# Computational redesign of a minibinder against a DUF4232 domain-containing protein

The target was a DUF4232 domain-containing protein from Streptomycetaceae.

Target sequence: MTLGRGDPGAGSIYYPLDFTNTTTHACTLDGFPGVSLLRGDGSVIGKPAGRQGAKAAAVRIAPGQTVEADLHTLNQGIKGDSCWRKPTLIMVYPPGSTESMTLATSNPVVCGDTFDVGPVH

Starting binder sequence: MRIFRLTVRETSPEPDNRLVDTIEAPLDETVTVNGFPVRVEADRTALNVRDRRTGKRYLFTFEELPQ

Modelled complex:
Amino acid sequence: MTLGRGDPGAGSIYYPLDFTNTTTHACTLDGFPGVSLLRGDGSVIGKPAGRQGAKAAAVRIAPGQTVEADLHTLNQGIKGDSCWRKPTLIMVYPPGSTESMTLATSNPVVCGDTFDVGPVH
Amino acid sequence: MRIFRLTVRETSPEPDNRLVDTIEAPLDETVTVNGFPVRVEADRTALNVRDRRTGKRYLFTFEELPQ
């Protein structure tokens, strides 16, 4: 799992969250990942990501294949100037998984109290 | 001597990452936290652990303390 660079647009910023099948077997992901931003002590910043968009069809992932889900927030200043604390870690549950992955990161910085994730595609 | 704060939080089934324990330990030491032997390493910021007896899942975080 990797978190890509943010891609700002007209008031929104999207970060690609990539899931790569590193096993030797095909697997299937269906739905939305669970995503939380964490402080360095592992406590949750704000709230877990909400779900944005319609549920897509299940995605089959061959060995070595990568699929992504988009994290969404607002550009600073679009909905006031308030942003959540900068994260130290991101914790992600792949769709349908009860086991999380955790990465060190300083992004996303969530602004406008808007933190959503789309389905894997 | 480099000292780290280790924090243990329960991550399943609760999404709030409930605090379980906090200890301080020097770099390269192995300590037992919440029944788990864990080694303090300079390049480790987080570790996900599953307790096979209970099925509960935990997040260990490692923060270096200022000298």

Effects on binding were inferred from computed models of each complex and from how favourable the modelled interface appeared; nothing was measured.

## Strand 6 and strand 1

The first design carried the single mutation R57F. Its predicted affinity decreased greatly relative to the parent, here the starting design. In the parent, binder R57 on strand 6 hydrogen-bonded to the target's T98, through both its backbone and its side chain, and formed a salt bridge with the target's E99. The model gave no dependable placement for F57. A likely reason for the loss is that phenylalanine is uncharged and cannot pair with an acidic residue. The parent was retained.

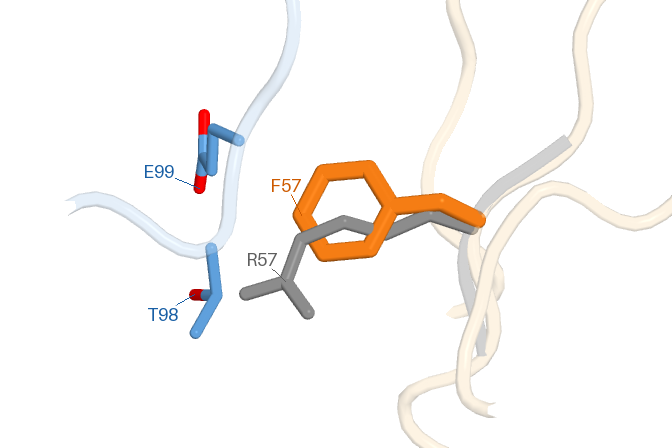
Close-up of R57F laid onto the earlier design's pose, with the old side chain in gray, the new one in orange and target residues T98 and E99 in blue. Dashes in these pictures mark polar contacts in a single prediction; the text follows the consensus of the predictions, so the two can differ.

The second design combined T7R on strand 1 with T61Y on strand 6. It was expected to be a much weaker binder. Both threonines had lain against the target's D41, and binder T61 also hydrogen-bonded to the backbone of the target's G40 and D41. Neither replacement could be placed reliably. Both new side chains are much larger than threonine, which may have crowded this patch, but the pair does not show which mutation mattered more. Neither was carried forward.

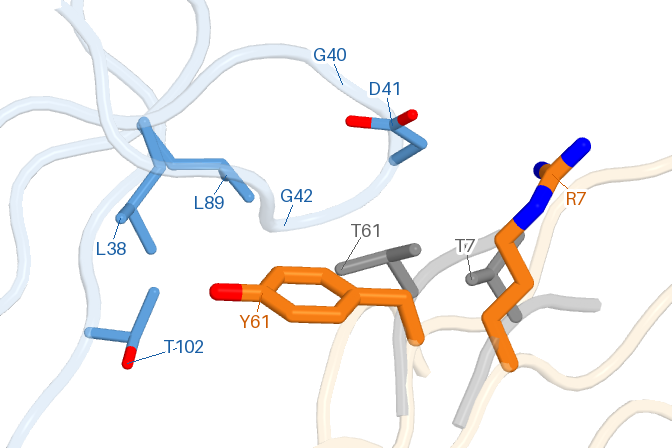
Close-up of T7R and T61Y, with target residues L38, G40, D41, G42, L89 and T102.

## The loop after strand 1

T11I was the only mutation in the third design, and predicted binding was strongly reduced. Binder T11 sat in the loop after strand 1, where it touched the target's M91 and its backbone hydrogen-bonded to the target's Y93. The position of I11 was left unresolved. Isoleucine is nonpolar, as is M91, and the hydrogen bond came from the binder's backbone rather than from the threonine side chain, so the known contacts do not readily explain so large a loss. T11 stayed in the parent.

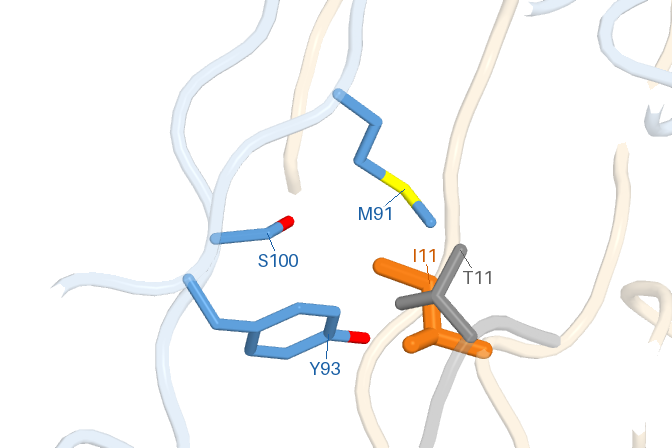
Close-up of T11I laid onto the earlier design's pose, with target residues M91, Y93 and S100.

The fourth design joined T11E and N17D in this loop to R57G on strand 6. Predicted affinity again fell by a wide margin. Besides the T11 and R57 contacts already described, the parent had binder N17 hydrogen-bonding to the backbone of the target's G42 and resting against the target's V44. None of the three new residues had a trustworthy position. Together the mutations added two negative charges and removed the positive charge that had faced the target's E99, a plausible cause of the loss, although their separate effects cannot be told apart. All three were dropped.

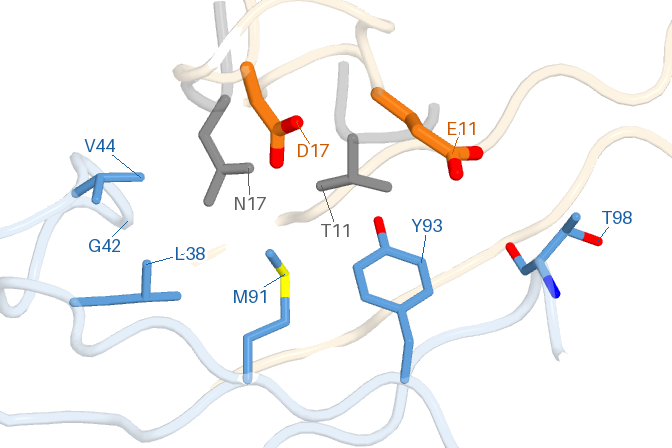
Close-up of T11E and N17D laid onto the earlier design's pose, with target residues L38, G42, V44, M91, Y93 and T98.

## Strands 2, 5 and 6

In the fifth design, I23V on strand 2, T45I in the loop before strand 5 and R57H on strand 6 were introduced together. This combination was predicted to bind far more weakly than the parent. Binder I23 had made no steady contact with the target, and T45 had only grazed the target's L89 and A104, whereas R57 held T98 and E99. The complex was not modelled with enough certainty to describe the new contacts. The loss of arginine's contacts may have contributed, but the design does not isolate R57H. The parent remained unchanged.

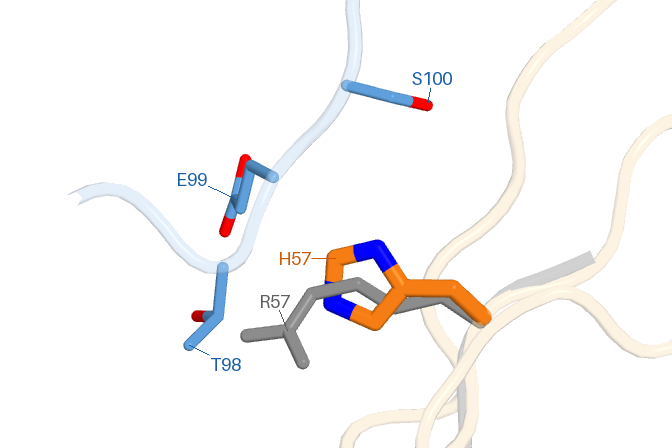
Close-up of R57H laid onto the earlier design's pose, with target residues T98, E99 and S100.

N48Y, on strand 5, was tested alone in the sixth design. It greatly reduced predicted binding. Binder N48 had hydrogen-bonded to the target's S100 and T102, and no reliable contacts could be assigned to Y48. Tyrosine is polar too, but it is far bulkier than asparagine, so poor fit is a reasonable inference. N48 was kept.

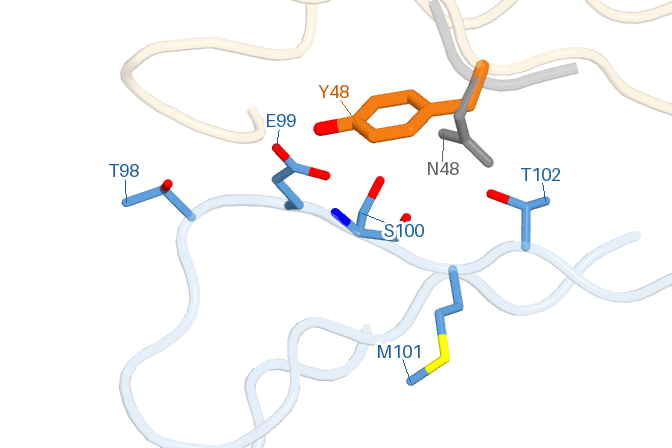
Close-up of N48Y laid onto the earlier design's pose, with target residues T98, E99, S100, M101 and T102.

The seventh design changed one residue of strand 2, T22V. Predicted binding was improved. Position 22 made no steady contact with the target either before or after the mutation. The recorded gain lay elsewhere: binder N48 added a hydrogen bond to the backbone of the target's T102. How a change at position 22 might have favoured that bond is not shown by the contacts. T22V was carried forward, and this design became the parent.

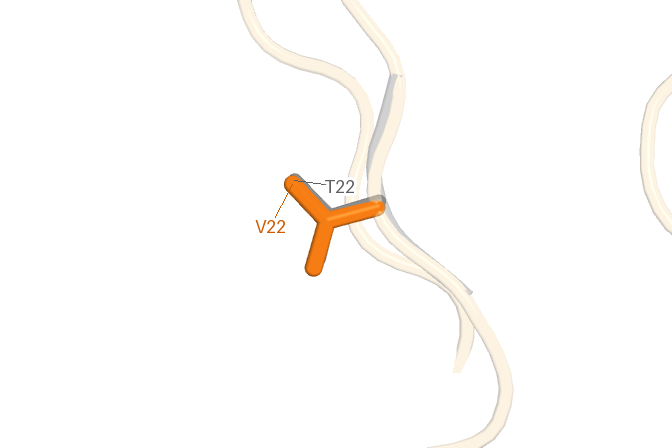
Close-up of T22V, with no target residue close enough to be drawn.

## The N17 loop and strand 6

The eighth design brought together P15K and N17M in the loop after strand 1 and T61L on strand 6. Predicted binding was essentially unchanged. K15 kept the contact that P15 had made with the target's P48, and added one with G34 and a hydrogen bond to the backbone of V35. M17 gave up N17's hydrogen bond to G42 and its contact with V44, but lay against the target's L38 and M91. L61 lost T61's backbone hydrogen bonds while still touching G40 and D41, and now G42 as well. Elsewhere, binder T45 gained contact with L89, A46 lost it, and N48 lost its hydrogen bonds to T102. These exchanges may have offset one another. The parent was kept, without these three mutations.

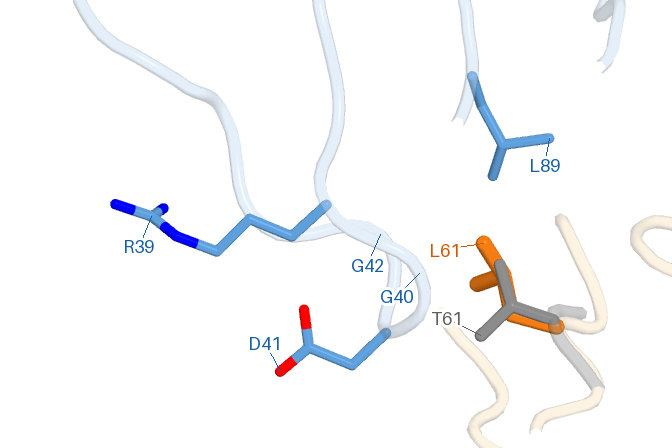
Close-up of T61L, with target residues R39, G40, D41, G42 and L89.

D16M and R57Y were paired in the ninth design, which was expected to be a far weaker binder. Binder D16 had barely reached the target's V44, while R57 still made its hydrogen bonds to T98 and salt bridge with E99. Neither new side chain was placed with any certainty. Tyrosine can form hydrogen bonds but lacks arginine's positive charge, which may account for part of the loss; the contribution of D16M remains unknown. Neither mutation was adopted.

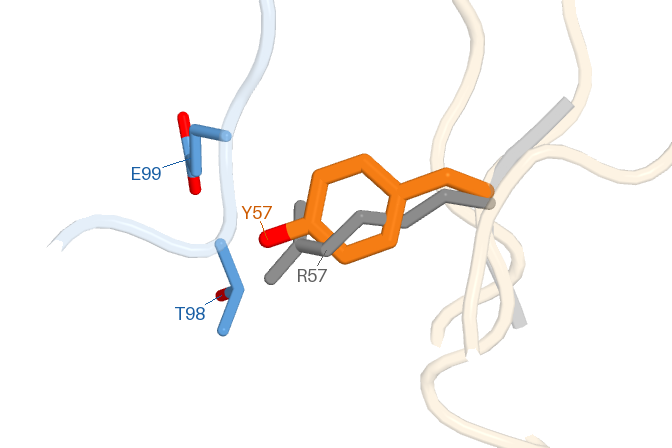
Close-up of R57Y laid onto the earlier design's pose, with target residues T98 and E99.

The tenth design contained only N17S. Its predicted affinity dropped sharply. In the parent, binder N17 hydrogen-bonded to the backbone of the target's G42 and rested against V44; the contacts of S17 could not be determined. Serine is polar but shorter than asparagine, so it may not have reached the same surface, and it also lacks the nonpolar bulk with which M17 had touched L38 and M91. N17 was retained.

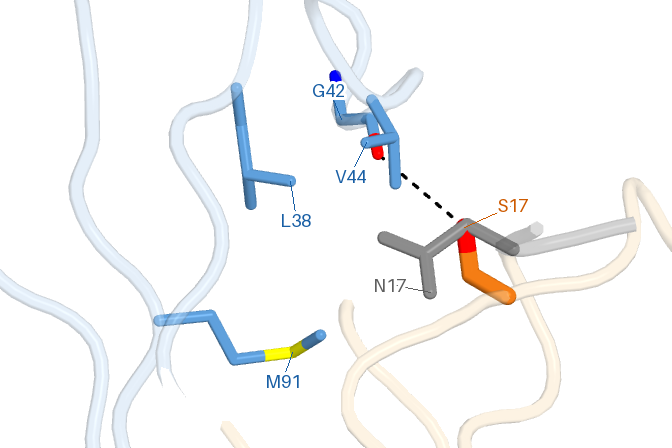
Close-up of N17S, with target residues L38, G42, V44 and M91.

## Loop residues 12 to 14, strand 4 and strand 6

S12R and E14G, both in the loop after strand 1, made up the eleventh design. Predicted affinity increased. Neither original residue had held a steady contact. In the new model the backbone of R12 hydrogen-bonded to the target's Y93, G14 came just within reach of S36 and P48, and the neighbouring P13 settled against Y93. Binder N17 lost its contact with V44. The improvement may reflect closer engagement of Y93, but it belongs to the pair, since neither mutation was tested alone. Both were carried forward into the new parent.

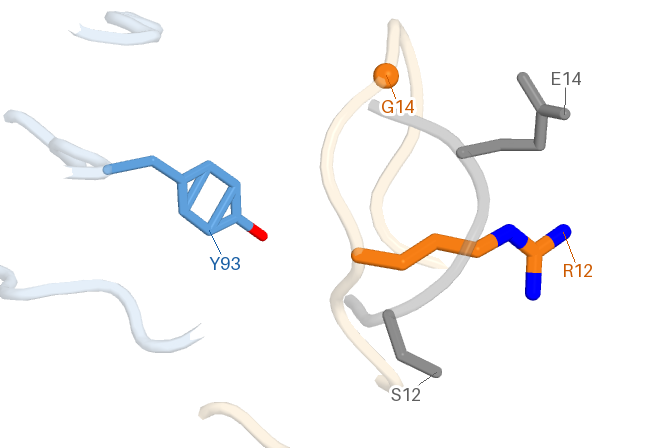
Close-up of S12R and E14G, with target residue Y93.

The twelfth design carried R9H on strand 1, R12L in the loop and R57K on strand 6. Predicted binding was reduced by a large margin. Binder R9 had formed a salt bridge with the target's D41, hydrogen-bonded to its backbone and lain against G42 and S43. R12 had contributed its backbone hydrogen bond to Y93, and R57 its contacts with T98 and E99. No replacement had a dependable position. Histidine is a less certain carrier of positive charge than arginine, so weaker pairing with D41 is one possible cause, but the three mutations cannot be separated. The parent kept all three arginines.

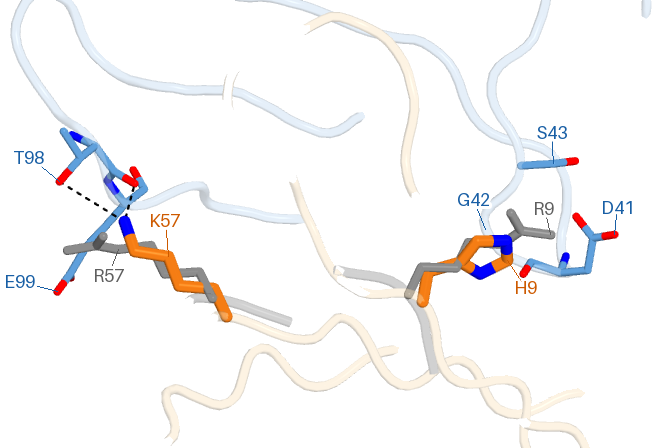
Close-up of R9H and R57K, with target residues D41, G42, S43, T98 and E99.

F36L on strand 4, T45I before strand 5 and R57H on strand 6 formed the thirteenth design. Predicted binding was improved over the parent. Position 36 made no steady contact before or after. I45 kept T45's contact with the target's L89 and added A104, while binder N48 gained contact with M101. H57 still touched E99 but gave up arginine's salt bridge and its hydrogen bonds to T98. The added nonpolar contact at position 45 may have helped compensate, though credit can go only to the combination. All three mutations entered the new parent.

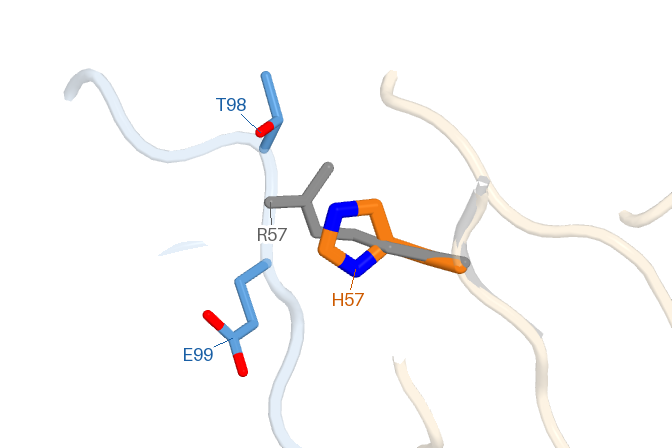
Close-up of R57H, with target residues T98 and E99.

## Strand 1 opposite D41

The fourteenth design paired R9Q on strand 1 with G14V in the following loop. It was predicted to bind much more weakly. R9 still held D41 by salt bridge and hydrogen bond, and G14 only brushed S36 and P48. Neither replacement could be located reliably. Glutamine is polar but uncharged, so it could not restore the salt bridge; whether valine added to the loss is unclear. The parent was unchanged.

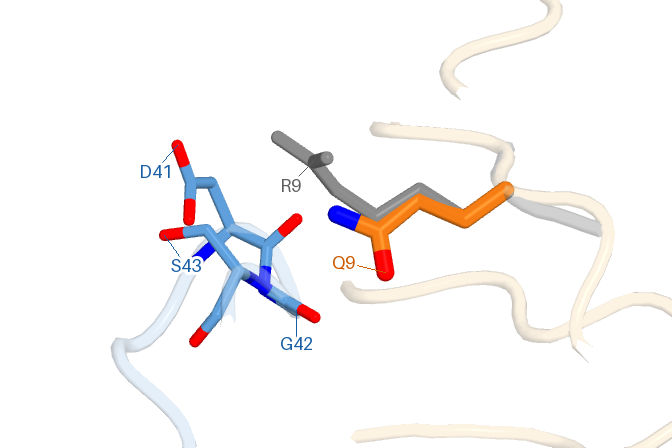
Close-up of R9Q laid onto the earlier design's pose, with target residues D41, G42 and S43.

R9E stood alone in the fifteenth design, and predicted affinity decreased severely. The contacts at stake were again those of binder R9 with D41, G42 and S43, and the model did not resolve where E9 would lie. Here charge offers a direct inference: glutamate would probably repel D41, where arginine had attracted it. R9 was kept.

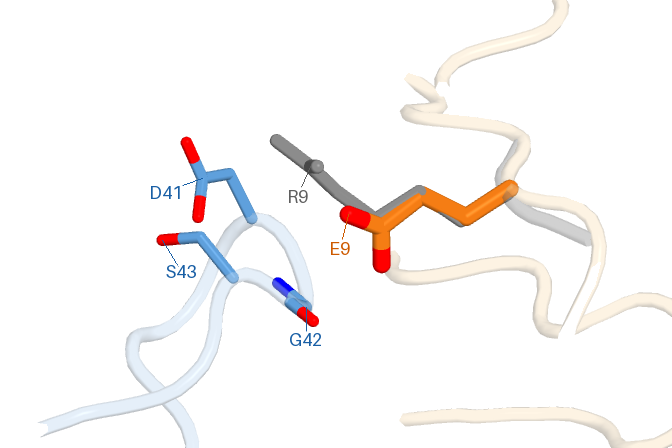
Close-up of R9E laid onto the earlier design's pose, with target residues D41, G42 and S43.

The sixteenth design returned to position 7 with T7R alone. Predicted binding was greatly reduced. R7 still touched the target's D41, as T7 had, but binder T61 lost its hydrogen bond to the backbone of G40, and binder E63 lost its contacts with G40 and D41. Opposite charges at positions 7 and 41 therefore brought no predicted benefit; the larger arginine may have disturbed its neighbours. T7 was retained.

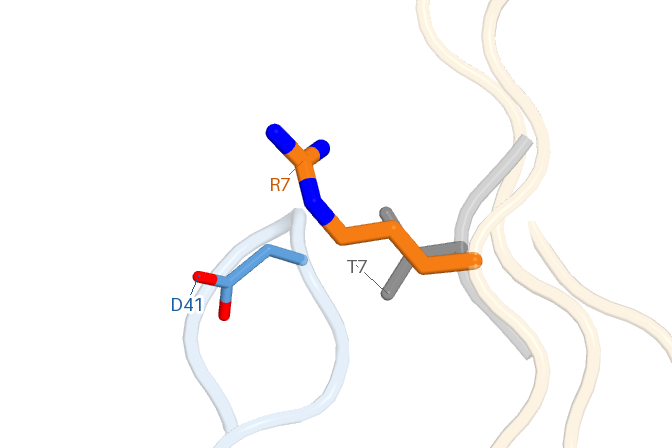
Close-up of T7R, with target residue D41.

The seventeenth design combined R9L with G14A. It was expected to be a far weaker binder. The parent's R9 contacts with D41, G42 and S43 were at risk once more, alongside the slight contacts of G14, and neither new residue was placed convincingly. Leucine can neither form a salt bridge nor hydrogen-bond through its side chain, a likely contributor, though G14A was not isolated. Neither mutation was carried forward.

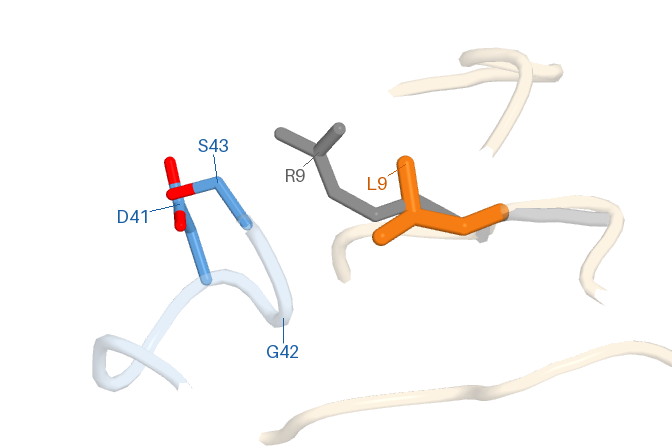
Close-up of R9L laid onto the earlier design's pose, with target residues D41, G42 and S43.

## The final complex

The best design overall was the thirteenth, which combined T22V, S12R, E14G, F36L, T45I and R57H. It was predicted to be a far stronger binder than the starting design.

Final binder sequence: MRIFRLTVRETRPGPDNRLVDVIEAPLDETVTVNGLPVRVEADRIALNVRDRRTGKHYLFTFEELPQ

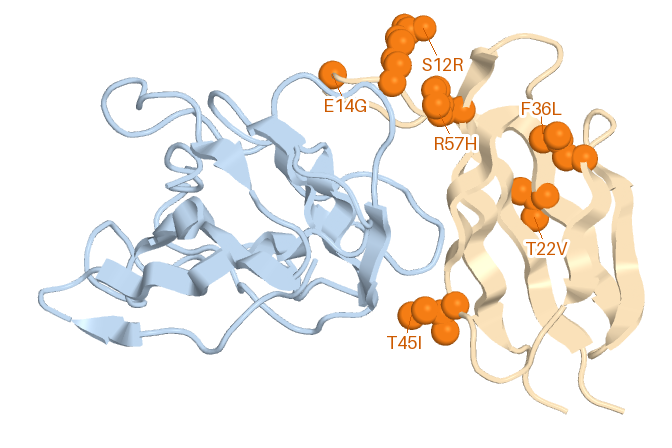
The whole final complex, with the target in pale blue, the binder in pale orange and the side chains that differ from the start shown as orange spheres.

## What this target wants from a binder

The predictions favor a positively charged arginine at binder position 9, facing the target's D41. Glutamate failed there alone, and histidine, glutamine and leucine failed in combinations. Beside it, position 7 favors a small threonine: arginine was strongly unfavourable even by itself. T61 adds hydrogen bonds to the backbone of G40 and D41. Tyrosine there belonged to a failed pair, while leucine was tolerated within a neutral combination, so the need for a polar residue is less certain.

In the loop facing M91 and Y93, the predictions favor keeping T11, although the reason isoleucine failed is unclear. Asparagine suits position 17, near G42, and serine should be avoided. Methionine was tolerated there only alongside other changes. The pair R12 and G14 was favourable, but its individual contributions remain unknown.

Along strand 5, N48 favors a compact, polar side chain that can hydrogen-bond to S100 and T102; bulky tyrosine should be avoided. Nonpolar isoleucine at position 45 can meet L89 and A104, but it appeared in one failed and one improved combination. Position 57 likewise depends on context. Phenylalanine failed alone, whereas histidine belonged to both a failed and an improved design, so arginine's bonds to T98 and E99 are useful but not strictly required. Finally, T22V shows that a residue without target contact can still alter predicted binding, for reasons the contacts leave open.